A binder at this site on a bacterial HNH endonuclease has to cover exposed hydrophobic side chains on short strands while accommodating the positive and negative charges scattered around them.

Target sequence: MSNFDNQQVKRVSEFVQKYMRDNKIDKMSADECAEILASNGILSNTVGPKPGFNFRQMLRDGRDGIIDLVDGAYQVRPKAKWIIFNNPNKKTSP

Starting nanobody (VHH): QVQLVESGGGLVQAGASLRLSCAASGSGVSHPDALMGWYRQAPGKQRELVAAISVDGGGTNYADSVKGRFTISRDRAKNMVYLQMNSLKPEDTAVYYCNFAILVDDRIRDSWGQGTQVTVSS

The predicted pose of the binder on its target:
Amino acid sequence: MSNFDNQQVKRVSEFVQKYMRDNKIDKMSADECAEILASNGILSNTVGPKPGFNFRQMLRDGRDGIIDLVDGAYQVRPKAKWIIFNNPNKKTSP
Amino acid sequence: QVQLVESGGGLVQAGASLRLSCAASGSGVSHPDALMGWYRQAPGKQRELVAAISVDGGGTNYADSVKGRFTISRDRAKNMVYLQMNSLKPEDTAVYYCNFAILVDDRIRDSWGQGTQVTVSS
């Protein structure tokens, strides 16, 4: 069972994607995302042993299928760092 | 540190194919946590991801708009990345940029090529 639910995932996804669109950012690291999420009151960055842990736990739970995966999330290789891509054409119909 | 040179752009008719190439050189080009990829920017629009591939060849990421039509690949020995673009549409018209990205101190560092124009006429 996750400490997160899909409503939180949706709120996080929408915020991060809007942030990247508004600031013309192509991609962010997970730790960069954790910072902006906390600064804007979306997801705390003080949970766990070090900054970034909370957001990375959300990413892992999404990878494992317990909750939805954060939009744009990509793990560089198994058990490695995460990148969140700006997904500019999501929801755009063909 | 990483230099990128694109080639292969041009003017083609809708339905045609093009193959873009990107040569990478410099220190760090083989780092296992690095990504190479292609982005594009049409006039008046923000730059968008087209496709990315890990340097170690572990995975790819495609924009939904190009899935099934475009294929990213790499030649590790030559530090080349390619974008095979099939079934081109006028909506694919853009400047295409090669990108090299790596995390340094948990922050993204990007290197970009100069861009190559792709124009698809109807």

Nothing was measured experimentally; all structures and outcomes are computational predictions. Numbering is sequential along each chain, not an antibody scheme. Replaced residues are the binder's, and their contact partners are the target's.

The first variant put valine in place of Ser54, glutamine in place of Asp56, methionine in place of Thr60 and tryptophan in place of Asp106. The three CDR2 residues had only grazed the target, while Asp106 in CDR3 paired with Lys81 beside Asp31. It ranked lower than the start. Val54 gained packing on Tyr74 and Val76, but Trp106 lost the salt bridge, possibly a poor trade.

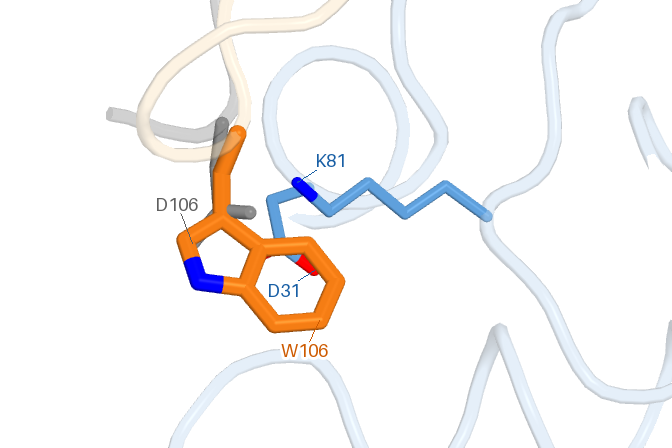
Tryptophan (orange) in place of Asp106 (gray), with target Asp31 and Lys81 (blue). These views use one predicted model apiece and draw its polar contacts as dashes; the text goes by what most predictions agree on, which may be fewer bonds.

Next came lysine in place of Arg107, which formed salt bridges with Glu32 and Glu35. This was predicted to be harmless, and the start remained the running best. Lysine kept only packing on Glu32, suggesting those bridges contributed little.

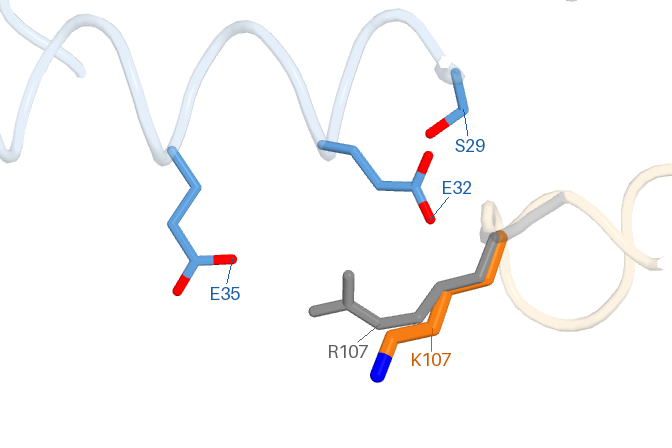
Lysine in place of Arg107, with target Glu32 and Glu35.

Valine in place of Leu103 shortened a CDR3 side chain resting on Ser29 and Lys81. It was predicted to improve binding and was carried forward. Valine touched the same residues, so the contacts did not explain the gain.

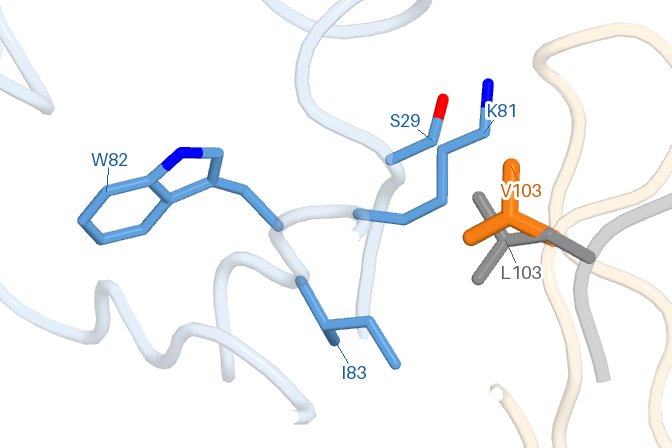
Valine in place of Leu103, with target Ser29 and Lys81.

Arginine in place of Gly59, whose backbone hydrogen-bonded to Tyr74, came with arginine in place of Val104, which had no steady partner. The pair ranked higher and became the running best. Arg59 kept that bond, packed against Tyr74 and Val76, and bonded to the Gln75 backbone. Arg104 made no lasting contact, which points to position 59 in CDR2, although neither replacement was isolated.

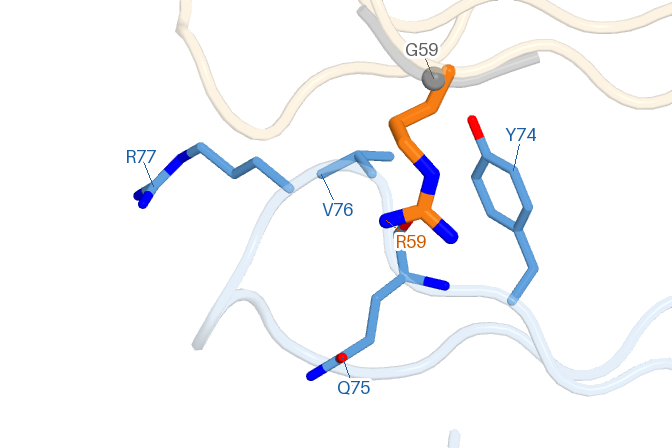
Arginine in place of Gly59, with target Tyr74, Gln75 and Val76.

Threonine in place of Asp33, the CDR1 salt-bridge partner of Arg77, was combined with glutamate in place of Arg59, which lay along Tyr74 to Val76. This variant was expected to be a weaker binder. Both new residues only brushed the target, and either loss could have been responsible.

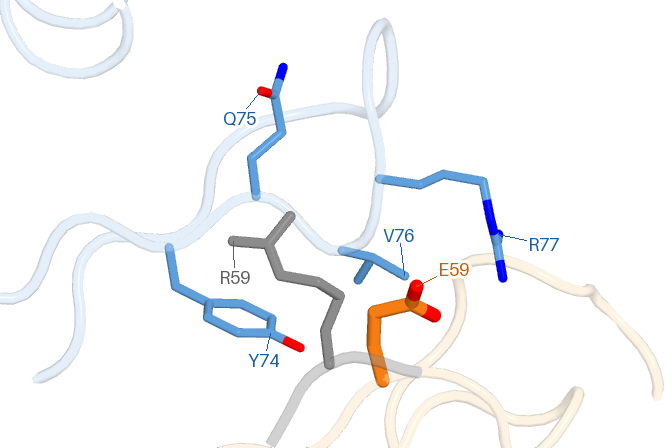
Glutamate in place of Arg59, with target Tyr74 and Val76.

Valine in place of Ile108 trimmed a CDR3 residue touching Lys27, Met28, Ser29 and Ile83. The ranking held level, and isoleucine stayed. Valine lost Ile83 and a backbone hydrogen bond to Glu32, but binder Val103 reached Ile83, perhaps compensating.

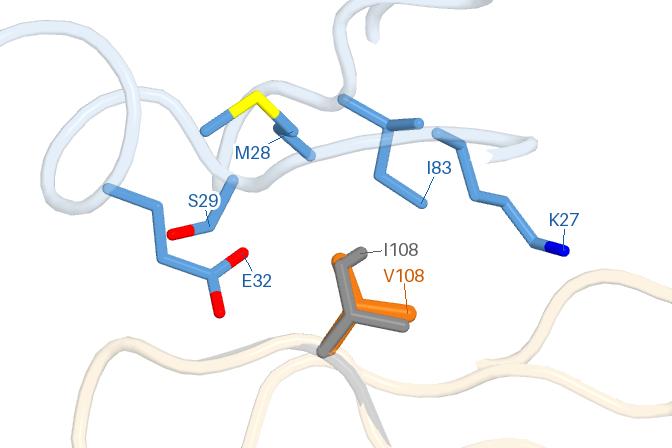
Valine in place of Ile108, with target Lys27, Met28, Ser29 and Ile83.

Asparagine in place of Arg59 again altered the partner of Tyr74, Gln75 and Val76. It was predicted to be tolerated but was not adopted. Asn59 hydrogen-bonded to all three and still packed on Tyr74, so these contacts probably mattered more than positive charge.

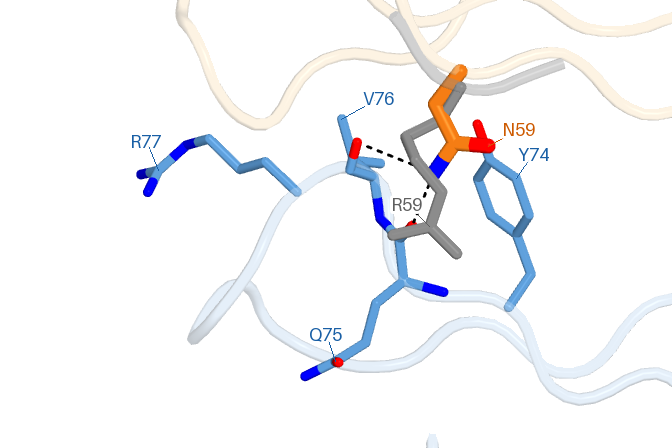
Asparagine in place of Arg59, with target Tyr74, Gln75 and Val76.

The next variant carried alanine in place of Val29, glycine in place of Ala34, valine in place of Leu35 and valine in place of Ile108. The first two had little or no contact; Leu35 covered Tyr74, Val76, Ile83 and Phe85, and Ile108 spanned Lys27 to Ser29 and Ile83. The set was predicted to be advantageous, and all four were kept. Both valines touched fewer residues, but binder Pro32, Tyr39 and Val103 gained contacts with Arg77, Lys27 and Ile83, respectively. Smaller side chains may have let the surfaces settle together.

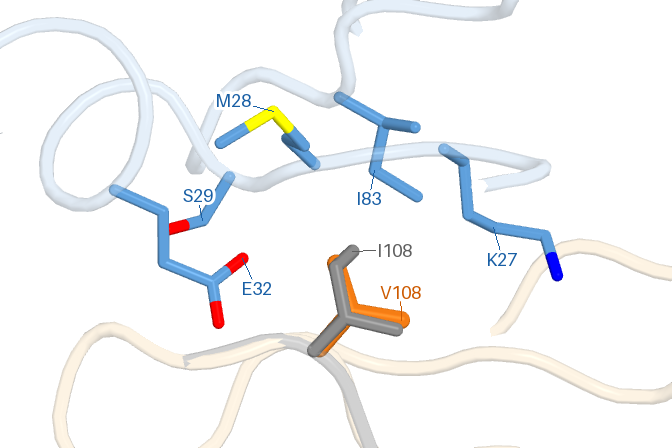
Valine in place of Ile108, with target Lys27, Ser29, Glu32 and Ile83.

CDR3 then received glutamate in place of Asn99, phenylalanine in place of both Ala101 and Val103, and tyrosine in place of Val108. Asn99 had hydrogen-bonded to Lys27, Ala101 and Val108 packed against it, and Val103 touched Ser29, Lys81 and Ile83. The variant ranked far lower. Glu99 formed a salt bridge with Lys27, but binder Tyr39 lost its hold on that lysine, possibly because three added rings crowded the area.

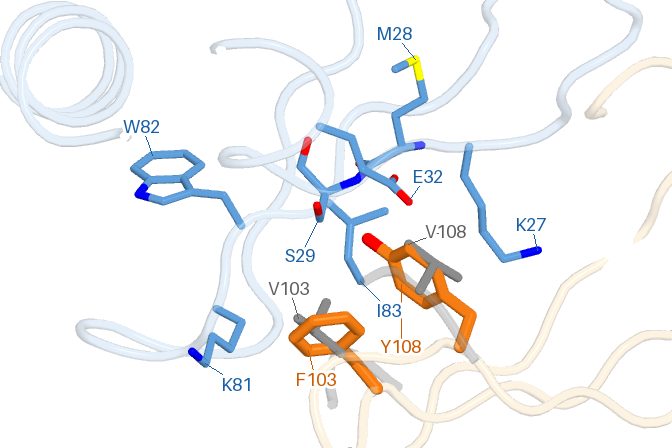
Tyrosine in place of Val108 and phenylalanine in place of Val103, with target Lys27, Ser29 and Ile83.

Glutamate in place of Asp106 lengthened the acid between Lys81 and Asp31. Predicted binding was essentially unchanged, so aspartate stayed. Glutamate kept both the salt bridge and the like-charge neighbor, presumably preserving their balance.

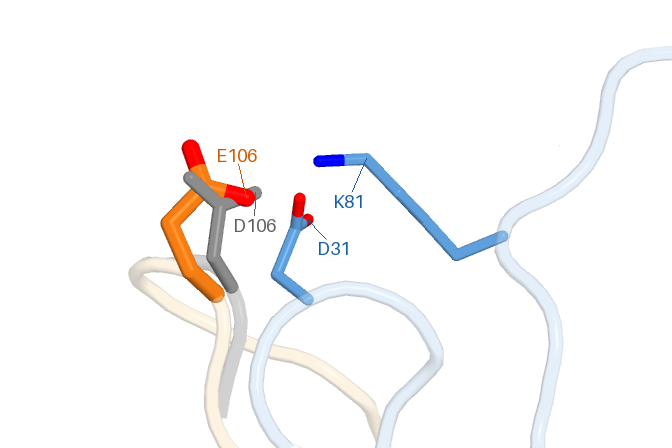
Glutamate in place of Asp106, with target Asp31 and Lys81.

Another variant had asparagine in place of Ser30, alanine in place of Val35, arginine in place of Gly58 and proline in place of Thr60. Only Val35 had packed appreciably, on Tyr74 and Ile83. It ranked alongside the running best and was not kept. Ala35 made only glancing contact and the others nothing steady, suggesting that position 35 needed little bulk.

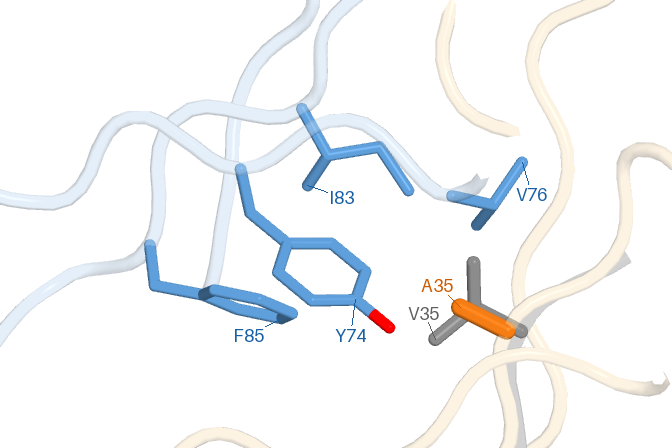
Alanine in place of Val35, with target Tyr74 and Ile83.

Glutamate in place of both Asp33 and Asn99 accompanied tyrosine in place of Gly34 and tryptophan in place of Val35. Asp33 had held Arg77, Asn99 held Lys27, Gly34 grazed Val76, and Val35 met Tyr74 and Ile83. This was predicted to be severely damaging. Both glutamates made salt bridges and Trp35 covered more surface, but binder Tyr39, Ser54 and Arg59 lost hydrogen bonds to Lys27 or Tyr74. The extra bulk may have shifted the binder.

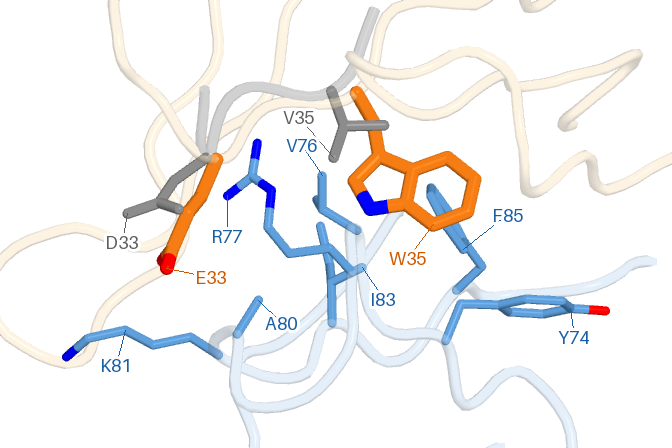
Tryptophan in place of Val35 and glutamate in place of Asp33, with target Tyr74, Arg77 and Phe85.

Asparagine in place of Asp33 and serine in place of Asp106 neutralized the partners of Arg77 and Lys81. The pair was predicted to be harmless but was not carried forward. Asn33 hydrogen-bonded to Arg77 and Ser106 to Asp31, plausibly offsetting the lost salt bridges.

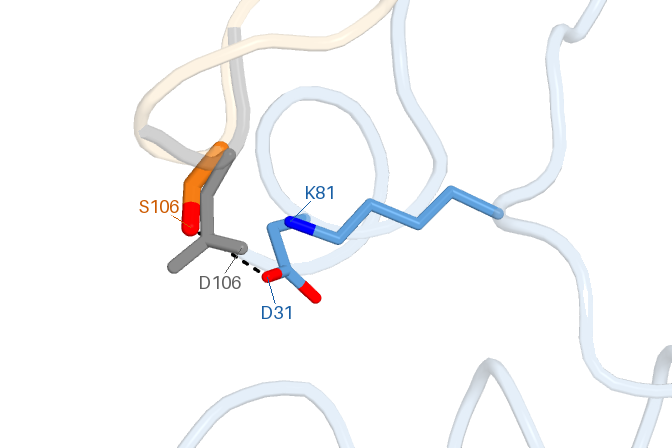
Serine in place of Asp106, with target Asp31 and Lys81.

Then came isoleucine in place of both Asp33 and Val108, glycine in place of Asn99 and tryptophan in place of Val103. Asp33 and Asn99 had bonded to Arg77 and Lys27, and both valines met Ser29. The combination was predicted to impair binding greatly. Ile33, Trp103 and Ile108 all found packing, but Gly99 had no steady contact. The lost polar bonds, the large ring or both could have been the cause.

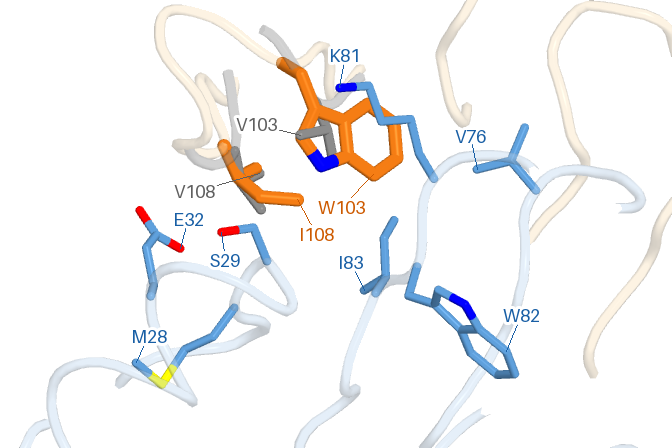
Isoleucine in place of Val108 and tryptophan in place of Val103, with target Ser29, Lys81 and Ile83.

Glutamine in place of Asn99 and tyrosine in place of Val108 enlarged two partners of Lys27. The result was expected to be a much weaker binder. Tyr108 gained Ile83 and a bond to the Trp82 backbone, but Gln99 scarcely reached Lys27 and binder Tyr39 lost it. Disturbing the lysine's surroundings probably outweighed the gains.

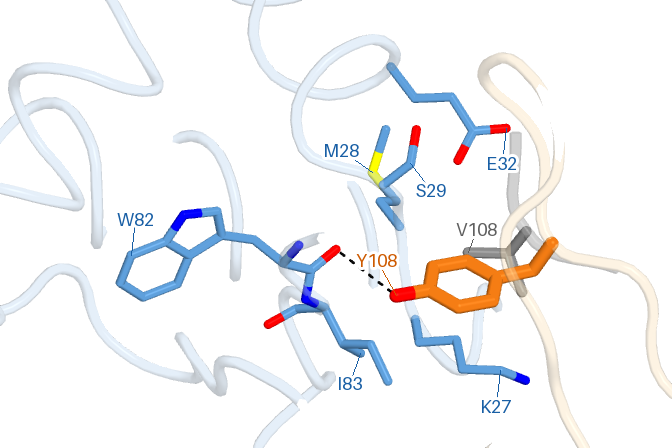
Tyrosine in place of Val108, with target Lys27, Trp82 and Ile83.

Lysine in place of Arg59, which touched Tyr74 and Gln75, was paired with arginine in place of Asn99, the partner of Lys27. This ranked far lower. The complex could not be modelled reliably, so its contacts are unknown; repulsion between Arg99 and target Lys27 is only a guess.

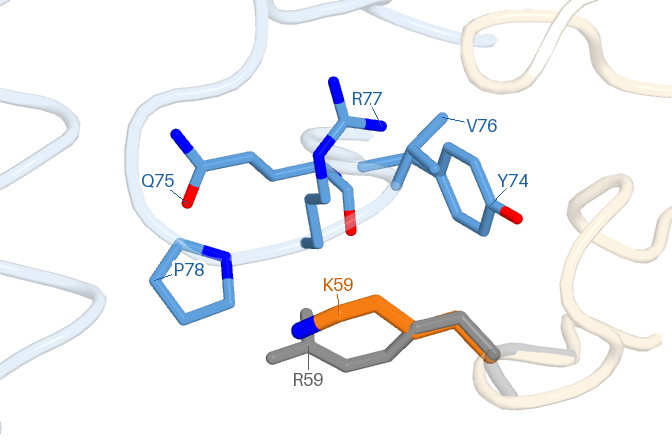
Lysine in place of Arg59, overlaid on the earlier design's pose, with target Tyr74 and Gln75.

Threonine in place of Ser54, which bonded to Tyr74 and touched Val76, came with tyrosine in place of Asp106, the partner of Lys81. Together they were predicted to be harmful. Thr54 lost the Tyr74 bond and Tyr106 the salt bridge. Since serine at 106 had been tolerated without that bridge, branching at 54 or bulk at 106 seemed likelier causes.

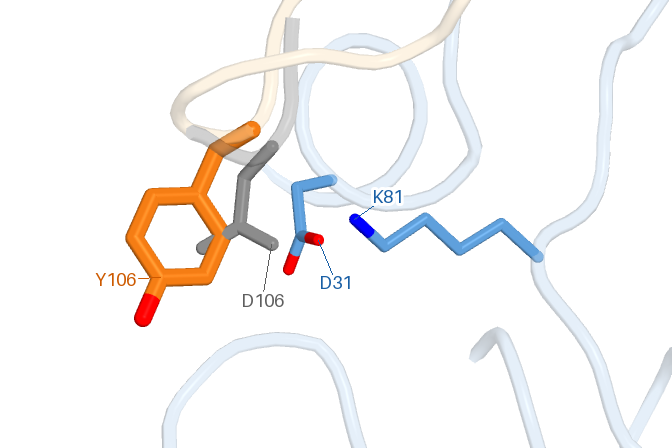
Tyrosine in place of Asp106, with target Asp31 and Lys81.

The overall best was the eighth variant, carrying Ala29, Gly34, Val35, Arg59, Val103, Arg104 and Val108. It ranked far higher than the start, with a confidently predicted interface.

Final sequence: QVQLVESGGGLVQAGASLRLSCAASGSGASHPDGVMGWYRQAPGKQRELVAAISVDGGRTNYADSVKGRFTISRDRAKNMVYLQMNSLKPEDTAVYYCNFAIVRDDRVRDSWGQGTQVTVSS

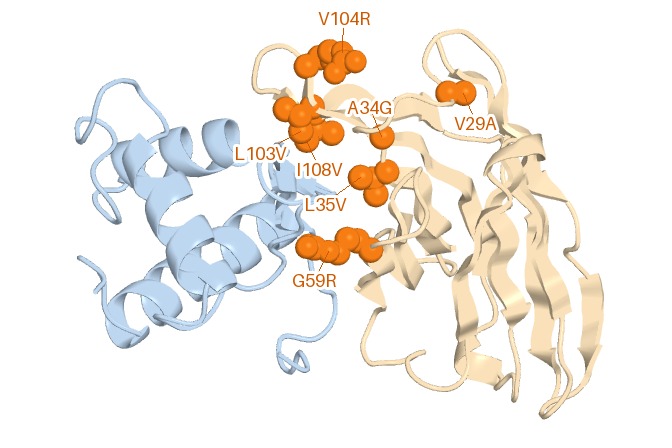
The final complex, with the target pale blue, the binder pale orange and side chains differing from the start as orange spheres.

The predictions favor a binder that surrounds target Lys27 with Tyr39, Asn99, Ala101, Val108 and Asp110. Every variant replacing Asn99 ranked far lower, though none changed it alone. Binder Arg47 and Trp112 against target Asp26, and binder Leu49 against target Phe85, supplied framework contacts that were never varied.

They also favor compact aliphatic side chains at binder positions 35, 103 and 108, serine at 54, and arginine or asparagine at 59 to hydrogen-bond along target Tyr74 and Gln75. Positions 33 and 106 appear to suit modest polar residues, with charge optional. They disfavor combinations that put aromatic rings at 35, 103, 106 or 108, or glutamate at 59, and they do not reward extra packing gained at the expense of hydrogen bonds to target Lys27 and Tyr74.